# Nanobody mutations against a Veillonella DUF3343 protein

The target is a DUF3343 domain-containing protein from Veillonella.

Target sequence: MDTLIMFTSYYFATKAETLFKEKGLVMKLIPTPPQLHHACGLCILLKRVDLGRALGYMRDNGISHSGVYSYGGSAKDCVKLSADELFGESLRG

Starting nanobody, numbered sequentially along the chain: QLQLQESGPGLVKPSETLSLTCTVSGGSIDGILVTWGWIRQPPGKGLEWIGHIYVGGYVKYEPSLENRVTISVDTSKNQFSLKLSSVTAADTAVYYCARENVLTHRRHRGQGTLVTVSS

The two are predicted to dock like this:
Amino acid sequence: MDTLIMFTSYYFATKAETLFKEKGLVMKLIPTPPQLHHACGLCILLKRVDLGRALGYMRDNGISHSGVYSYGGSAKDCVKLSADELFGESLRG
Amino acid sequence: QLQLQESGPGLVKPSETLSLTCTVSGGSIDGILVTWGWIRQPPGKGLEWIGHIYVGGYVKYEPSLENRVTISVDTSKNQFSLKLSSVTAADTAVYYCARENVLTHRRHRGQGTLVTVSS
Repeated sequence: MDTLIMFTSYYFATKAETLFKEKGLVMKLIPTPPQLHHACGLCILLKRVDLGRALGYMRDNGISHSGVYSYGGSAKDCVKLSADELFGESLRG
Repeated sequence: QLQLQESGPGLVKPSETLSLTCTVSGGSIDGILVTWGWIRQPPGKGLEWIGHIYVGGYVKYEPSLENRVTISVDTSKNQFSLKLSSVTAADTAVYYCARENVLTHRRHRGQGTLVTVSS
């Protein structure tokens, strides 16, 4: 698991966890890495290939997020995902 | 600019398989927060969602069509496809391929192609 979903509140984080369990997504609810300066101390760790499904489920169920990051095993290894990685942009060309 | 173009036969016989390809240009098909999907509009009716696929291979189909639909991606050709088996006259429609942003539901779709199911 290499991807973090951040939340604006504990309500959304726990609602998302319940929804993902119901949908059969493999994920973990973990403490937010301290360097990521978020109001909510919980985030969800999952596989990168599952991110589109996860955010789609959240959107369809009214659950907001505040950002998505790569996770390398520590707070220092968290990097915000780029538009190229998220959308398959041709901005490079 | 991103462009989507449908291609395939405009006429399909009843009980056969409808097969369409969408060619994507001006962007890559491998984005994580997009889906690649198909919608259709039967004559005199509204738009009907058929299904979509994520680049990781996860599919979701309209439940009433689920047993007859296959959507797949060929990343090497920057294309995705629709197969709809066992067609009847009820499957006559204008078929559109579409890219949808998962976060906003904004769609970018092709011009559409008419597929007629007729003997």

All structures and binding outcomes here are computed predictions, with no affinity measurements behind them.

## Trial 1: Y54->K + N101->L

Problem: Binder Y54 in CDR2 rests against target G52 and R53, while N101 in CDR3 grazes target F87. How do lysine and leucine compare?

Solution: The variant ranks far worse than the start, which remains the current lead. No reliable pose emerges. Target R53 may repel lysine, but neither mutation is tested alone.

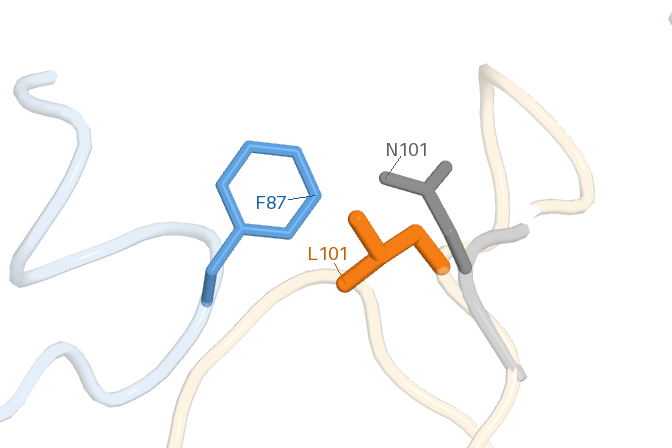
N101->L near target F87, overlaid on the earlier pose, with the old side chain gray, the new orange and target residues blue. In every panel, a dashed line is a polar contact in that particular model; a bond that most other predictions lack is treated as absent in the text.

## Trial 2: N101->Y

Problem: What happens if binder N101, skimming target F87, becomes tyrosine?

Solution: It scores about level with the current lead and is not kept. Y101 lies against target F87 and hydrogen-bonds to E89. Hydrogen bonds lost from binder R99 and H105 may offset that gain.

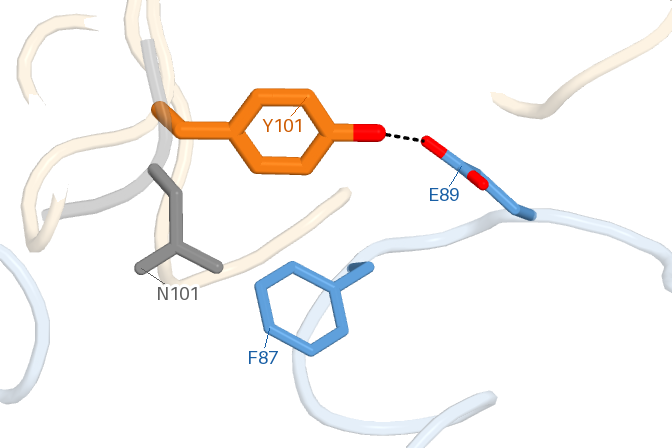
N101->Y with target F87 and E89.

## Trial 3: L103->Y

Problem: Binder L103 in CDR3 sits against L55 on a target helix. How does tyrosine fare there?

Solution: It scores far below the current lead, with no dependable pose. The larger, polar-tipped ring may fit this hydrophobic spot poorly.

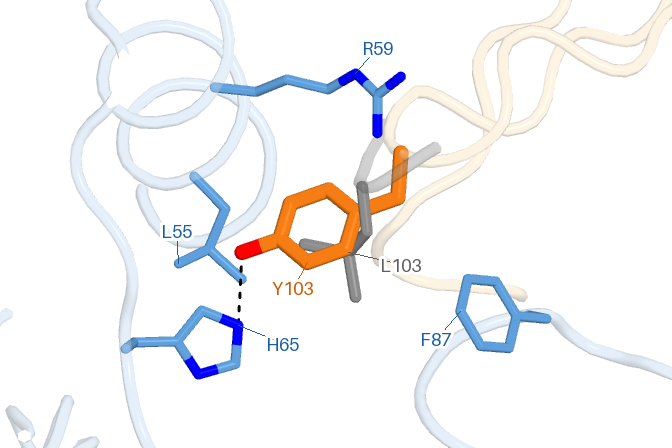
L103->Y with target L55, R59, H65 and F87.

## Trial 4: G31->S

Problem: Binder G31 in CDR1 lightly brushes target E85 through G88. What does serine do?

Solution: Serine is expected to reduce affinity sharply, and its contacts are uncertain. Glycine may permit a backbone turn or close approach that a side chain hinders.

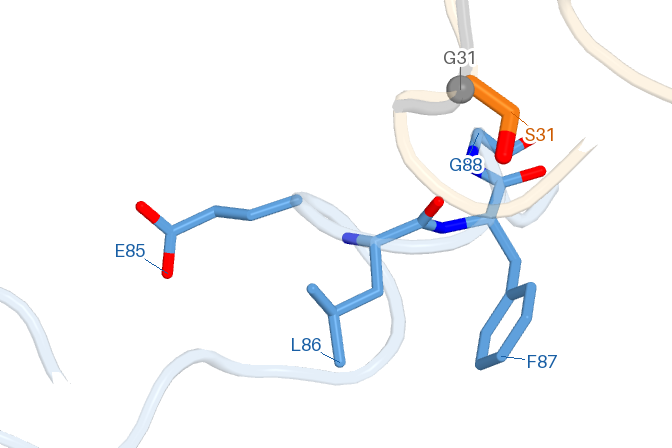
G31->S overlaid on the earlier pose, beside target E85 through G88.

## Trial 5: Y58->E + N101->S

Problem: Binder Y58 in CDR2 leans on target R53, and binder N101 grazes target F87. What follows from glutamate and serine?

Solution: The pair ranks far worse and cannot be placed reliably. Glutamate could pair with arginine, but perhaps that cannot replace the ring's broad contact. Serine may also contribute.

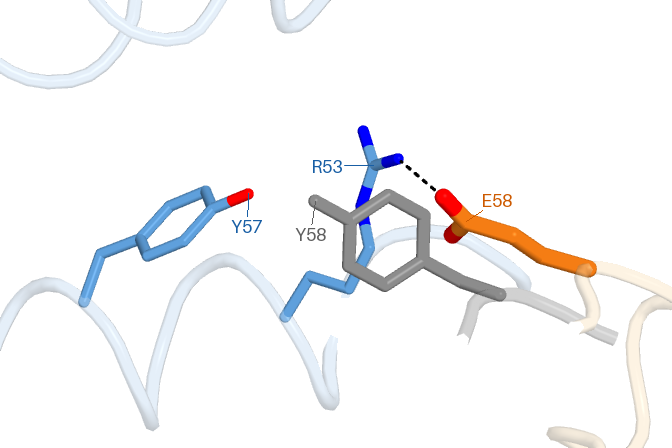
Y58->E with target R53 and Y57.

## Trial 6: L103->V

Problem: How does valine compare with binder L103 against target L55?

Solution: This variant is predicted to bind far worse, and its pose is unresolved. Valine may fall short of L55; together with the tyrosine result, this suggests that leucine's particular shape matters.

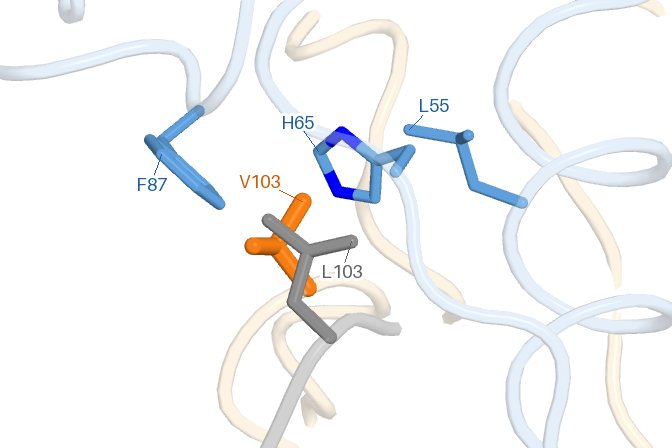
L103->V overlaid on the earlier pose, with target L55, H65 and F87.

## Trial 7: L33->I + Y58->E

Problem: Binder L33 in CDR1 nestles among target L51, L55, L86 and F87, sharing a backbone hydrogen bond with L86. Binder Y58 meets target R53. How do isoleucine and glutamate fare?

Solution: They score far below the current lead, without a trustworthy pose. Isoleucine's branching may fit poorly, but Y58->E also appears in trial 5 and could explain the drop.

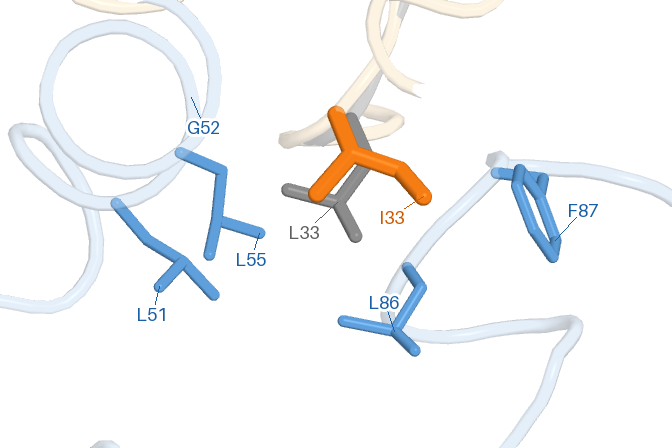
L33->I with target L51, G52, L55, L86 and F87.

## Trial 8: G31->N + V34->Y

Problem: In CDR1, binder G31 skims target E85 through G88, and binder V34 brushes target L86 and F87. What does enlarging both do?

Solution: Predicted binding is far worse, with no settled pose. Crowding of this target segment is plausible, though either mutation could be responsible.

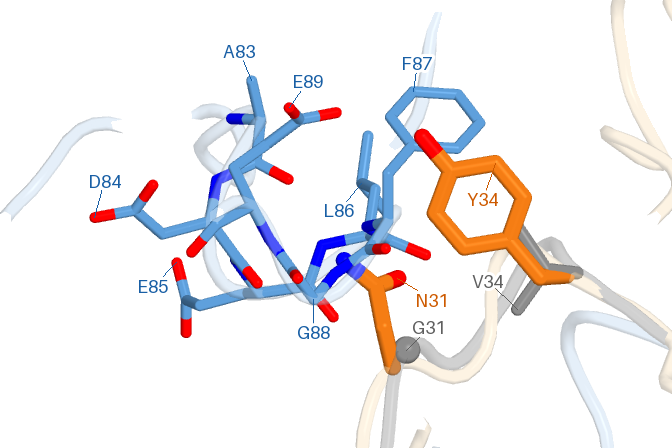
G31->N + V34->Y overlaid on the earlier pose, with target A83 through E89.

## Trial 9: H105->R

Problem: Binder H105 in CDR3 hydrogen-bonds to target D60. What does arginine change?

Solution: It is expected to enhance affinity, and the variant becomes the current lead. R105 forms a salt bridge with target D60 and lies along R59. These contacts apparently outweigh repulsion from R59's positive charge.

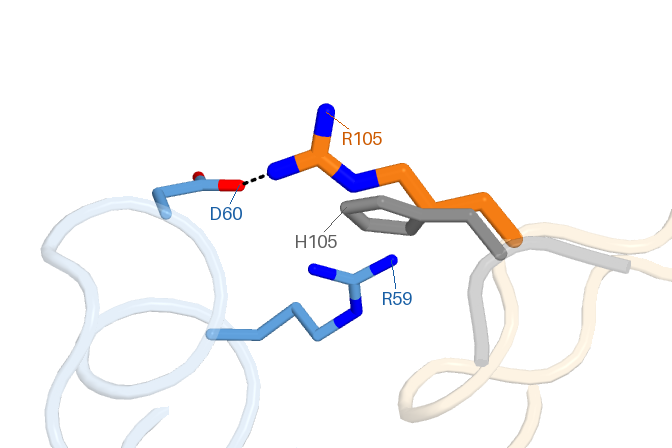
H105->R with target R59 and D60.

## Trial 10: G27->N + N101->F

Problem: Binder G27 in CDR1 grazes target G88 and S90, while binder N101 now rests on target F87. How do asparagine and phenylalanine compare?

Solution: The pair ranks better, and both enter the current lead. N27 hydrogen-bonds to target F87's backbone, and F101 keeps the F87 contact. Binder G26 and S28 gain hydrogen bonds to target L91 and E89, respectively, while S28 releases target G88 and binder R99 loses its bond. The rearranged network may help, but neither mutation is isolated.

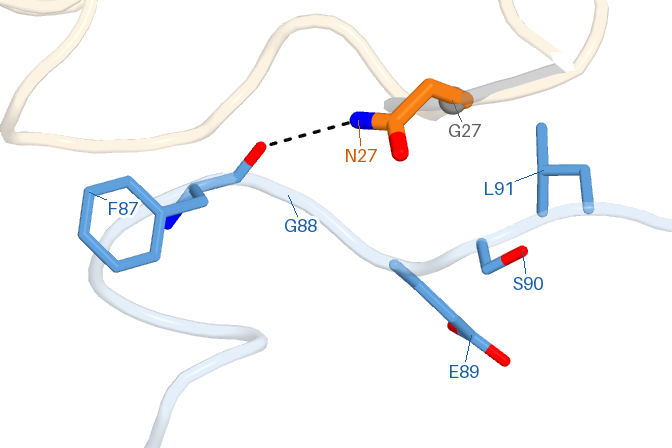
G27->N with target F87 through L91.

## Trial 11: L33->P + Y58->F

Problem: Binder L33 contacts target L51, L55, L86 and F87, and binder Y58 contacts target R53. What do proline and phenylalanine do?

Solution: The variant ranks worse than the current lead. F58 still meets R53, but the pose shifts and P33 loses F87 and the backbone bond to L86. Proline's missing amide hydrogen is a plausible cause.

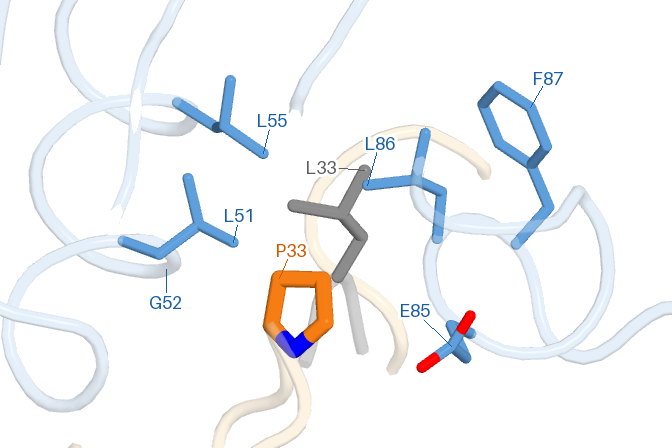
L33->P with target L51, L55, L86 and F87.

## Trial 12: G31->T + L103->V

Problem: Binder G31 brushes target E85 through G88, and binder L103 meets target L55. How do two beta-branched residues fare?

Solution: They score far below the current lead. V103 retains L55 in a shifted pose, T31 has no lasting contact, and binder G26, N27 and S28 lose hydrogen bonds. Given trials 4 and 6, both mutations may contribute.

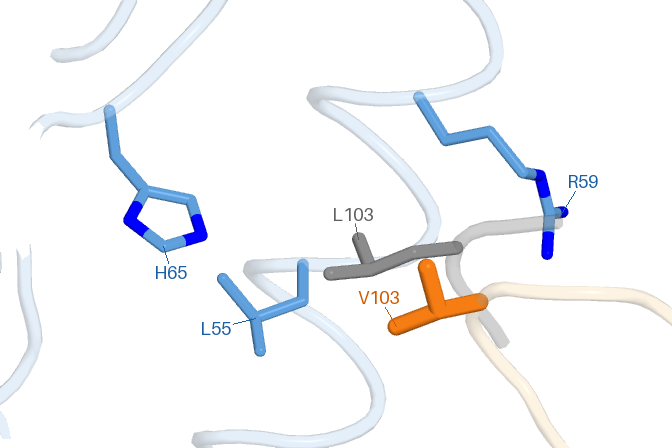
L103->V with target L55, R59 and H65.

## Trial 13: D30->R + G31->W

Problem: Binder D30 in CDR1 skims target E85, G88 and E89, and binder G31 skims target E85 through G88. What follows from arginine and tryptophan?

Solution: Together they are expected to reduce affinity. W31 reaches target G88, E89 and R92, while R30 finds no stable partner. The pose shifts and CDR1 loses hydrogen bonds, perhaps the price of accommodating tryptophan.

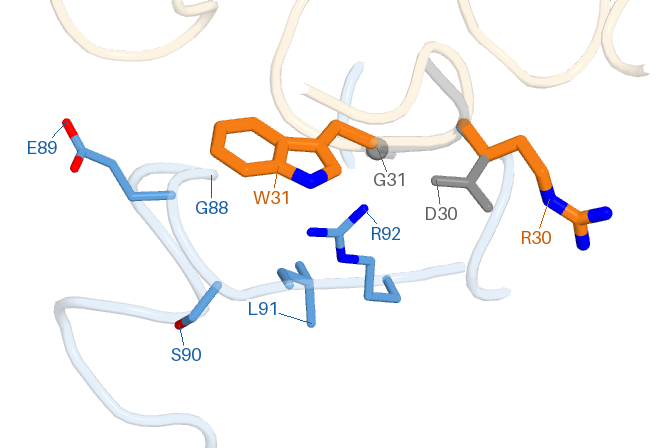
D30->R + G31->W with target G88 through R92, the old binder overlaid on the new pose.

## Trial 14: N27->Y + Y54->Q + L103->W

Problem: Binder N27 bonds to target F87's backbone, Y54 covers target G52 and R53, and L103 meets target L55. How does this triple mutation rank?

Solution: It ranks far worse. In a shifted pose, W103 contacts target L55, M58, R59, H65 and F87, but Y27 disengages and Q54 only grazes its site. Losses in CDR1 and CDR2 may outweigh tryptophan's wider reach.

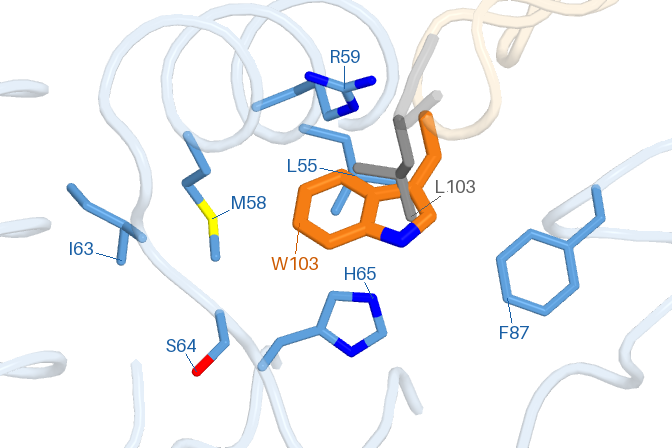
L103->W with target L55, M58, R59, H65 and F87.

## Trial 15: L33->D + F101->I

Problem: Binder L33 sits among target L51, L55, L86 and F87, the last also touched by binder F101. What do aspartate and isoleucine do?

Solution: The variant is predicted to bind far worse and has no credible pose. Burying a charge among hydrophobic residues is probably costly, although isoleucine's share is unknown.

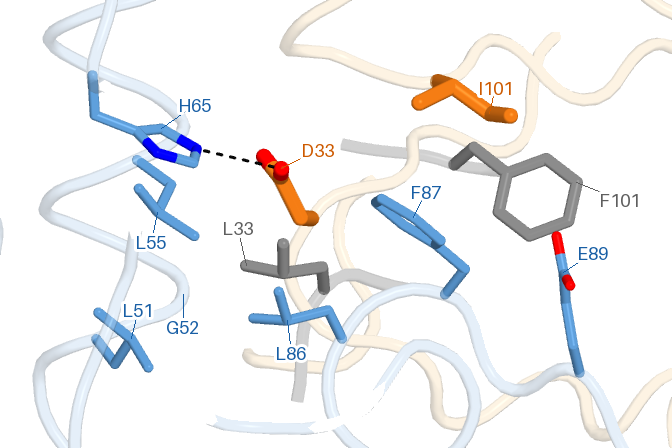
L33->D + F101->I with target L51, L55, L86 and F87.

## Trial 16: D30->R + Y54->F + F101->N

Problem: Binder D30 grazes target E85, G88 and E89, Y54 covers target G52 and R53, and F101 meets target F87. How do arginine, phenylalanine and asparagine compare?

Solution: The combination scores above the current lead and replaces it. F54 and N101 preserve those contacts, R30 just brushes target E85, and binder N27 and S28 bond to target G88 as bonds to E89 and L91 disappear. Arginine may suit the acidic neighborhood, but the contacts single out no cause.

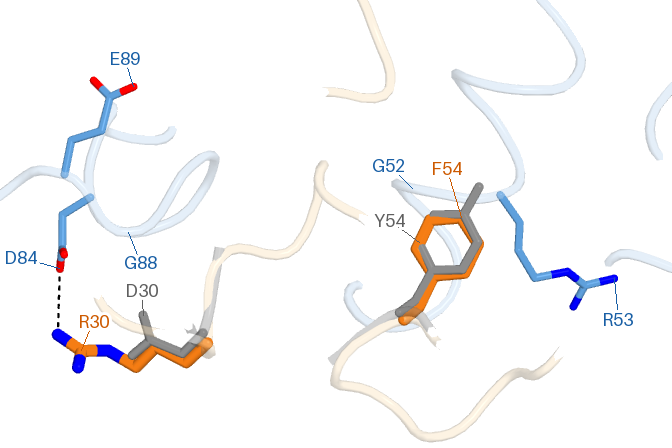
Y54->F + D30->R with target G52, R53, D84, G88 and E89.

## Trial 17: G56->M + Y58->D + L103->F

Problem: Binder G56 in CDR2 skims target V49, and Y58 leans on target R53. Binder L103 meets target L55 and bonds through its backbone to R59. What does replacing all three do?

Solution: A large reduction in affinity is expected. M56 contacts target V49, and D58 forms a salt bridge with R53. However, F103 trades target L55 for H65, and binder F54 and V102 lose R53 and L55, respectively. The lost packing may outweigh the gains.

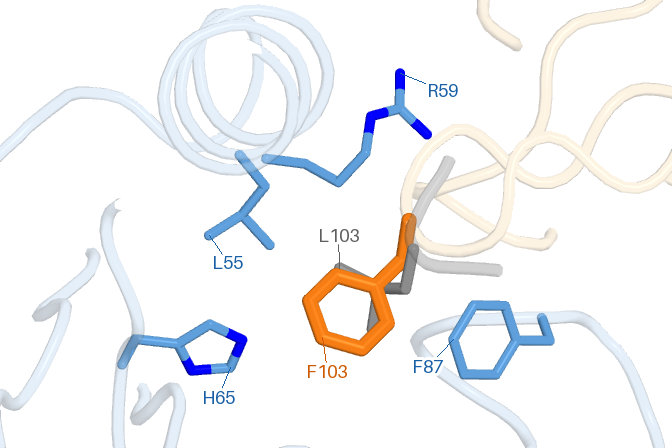
L103->F with target L55, R59, H65 and F87.

## Trial 18: R30->T + G31->S + F54->Y

Problem: Binder R30 grazes target E85, G31 skims target E85 through G88, and F54 covers target G52 and R53. How do three hydroxyl-bearing residues fare?

Solution: They rank far worse. T30 has no persistent contact, Y54 keeps both partners, and S31 bonds to target F87's backbone, but binder S28 and I32 lose backbone bonds. Serine is the likeliest cause, given trial 4.

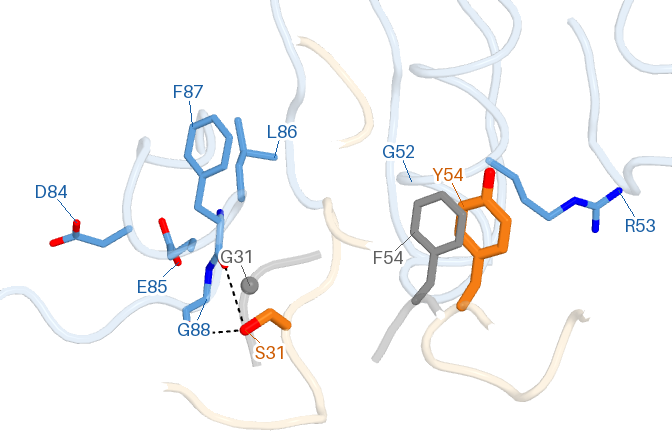
F54->Y + G31->S with target G52, R53 and D84 through G88.

## Trial 19: S28->N

Problem: Binder S28 in CDR1 rests on target G88, their backbones hydrogen-bonded. What does asparagine do?

Solution: Predicted binding is about the same, so the current lead stays. N28 keeps both interactions, probably because they depend mainly on the backbone.

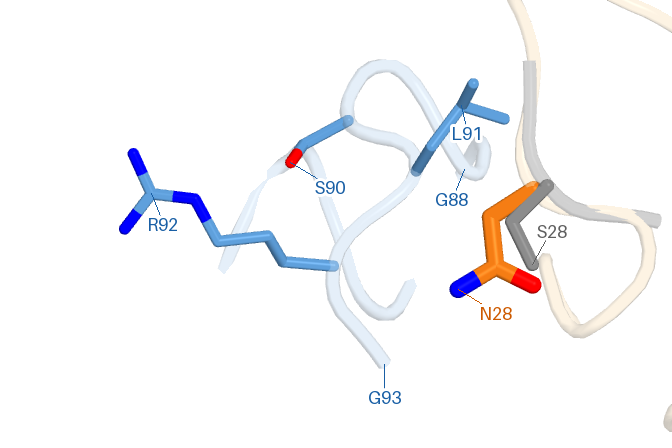
S28->N with target G88 and S90 through G93.

## What the predictions favor

The best design comes from trial 16 and ranks far better than the start, with a confidently predicted interface. It carries G27->N + D30->R + Y54->F + H105->R, with position 101 back to asparagine.

Final sequence: QLQLQESGPGLVKPSETLSLTCTVSGNSIRGILVTWGWIRQPPGKGLEWIGHIFVGGYVKYEPSLENRVTISVDTSKNQFSLKLSSVTAADTAVYYCARENVLTRRRHRGQGTLVTVSS

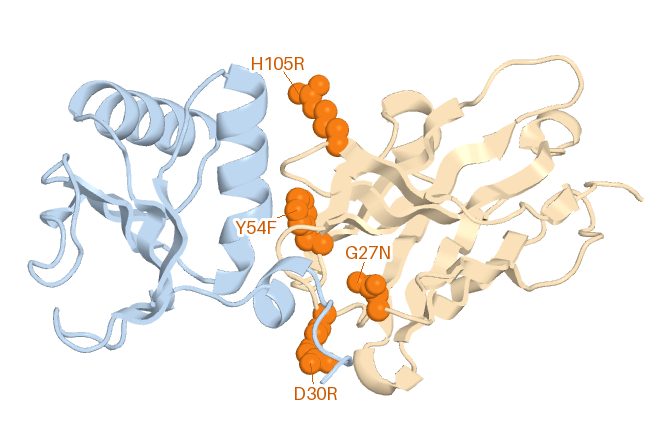
The final complex, with the target pale blue, the binder pale orange and side chains differing from the start as orange spheres.

The predictions favor a hydrophobic center, with binder I32 and L33 against target L86, and leucines at 33 and 103 against target L55. Beside it, CDR1 hydrogen-bonds to the target backbone from E85 through G88. Glycine is preferred at binder position 31, while 28 accepts serine or asparagine.

Around that center, they favor aromatic rings at binder positions 54 and 58 against target R53, and arginine at 105 facing target D60. Binder N27, R30 and F54 are supported only in combinations, and position 101 tolerates asparagine or an aromatic ring.

They disfavor any tested side chain at binder position 31, resizing L103, proline or aspartate at 33, and charged replacements for the CDR2 rings, though the evidence at 33 and in CDR2 comes from combined mutations. Added contacts tend not to improve predicted binding when they displace existing packing or CDR1's backbone bonds.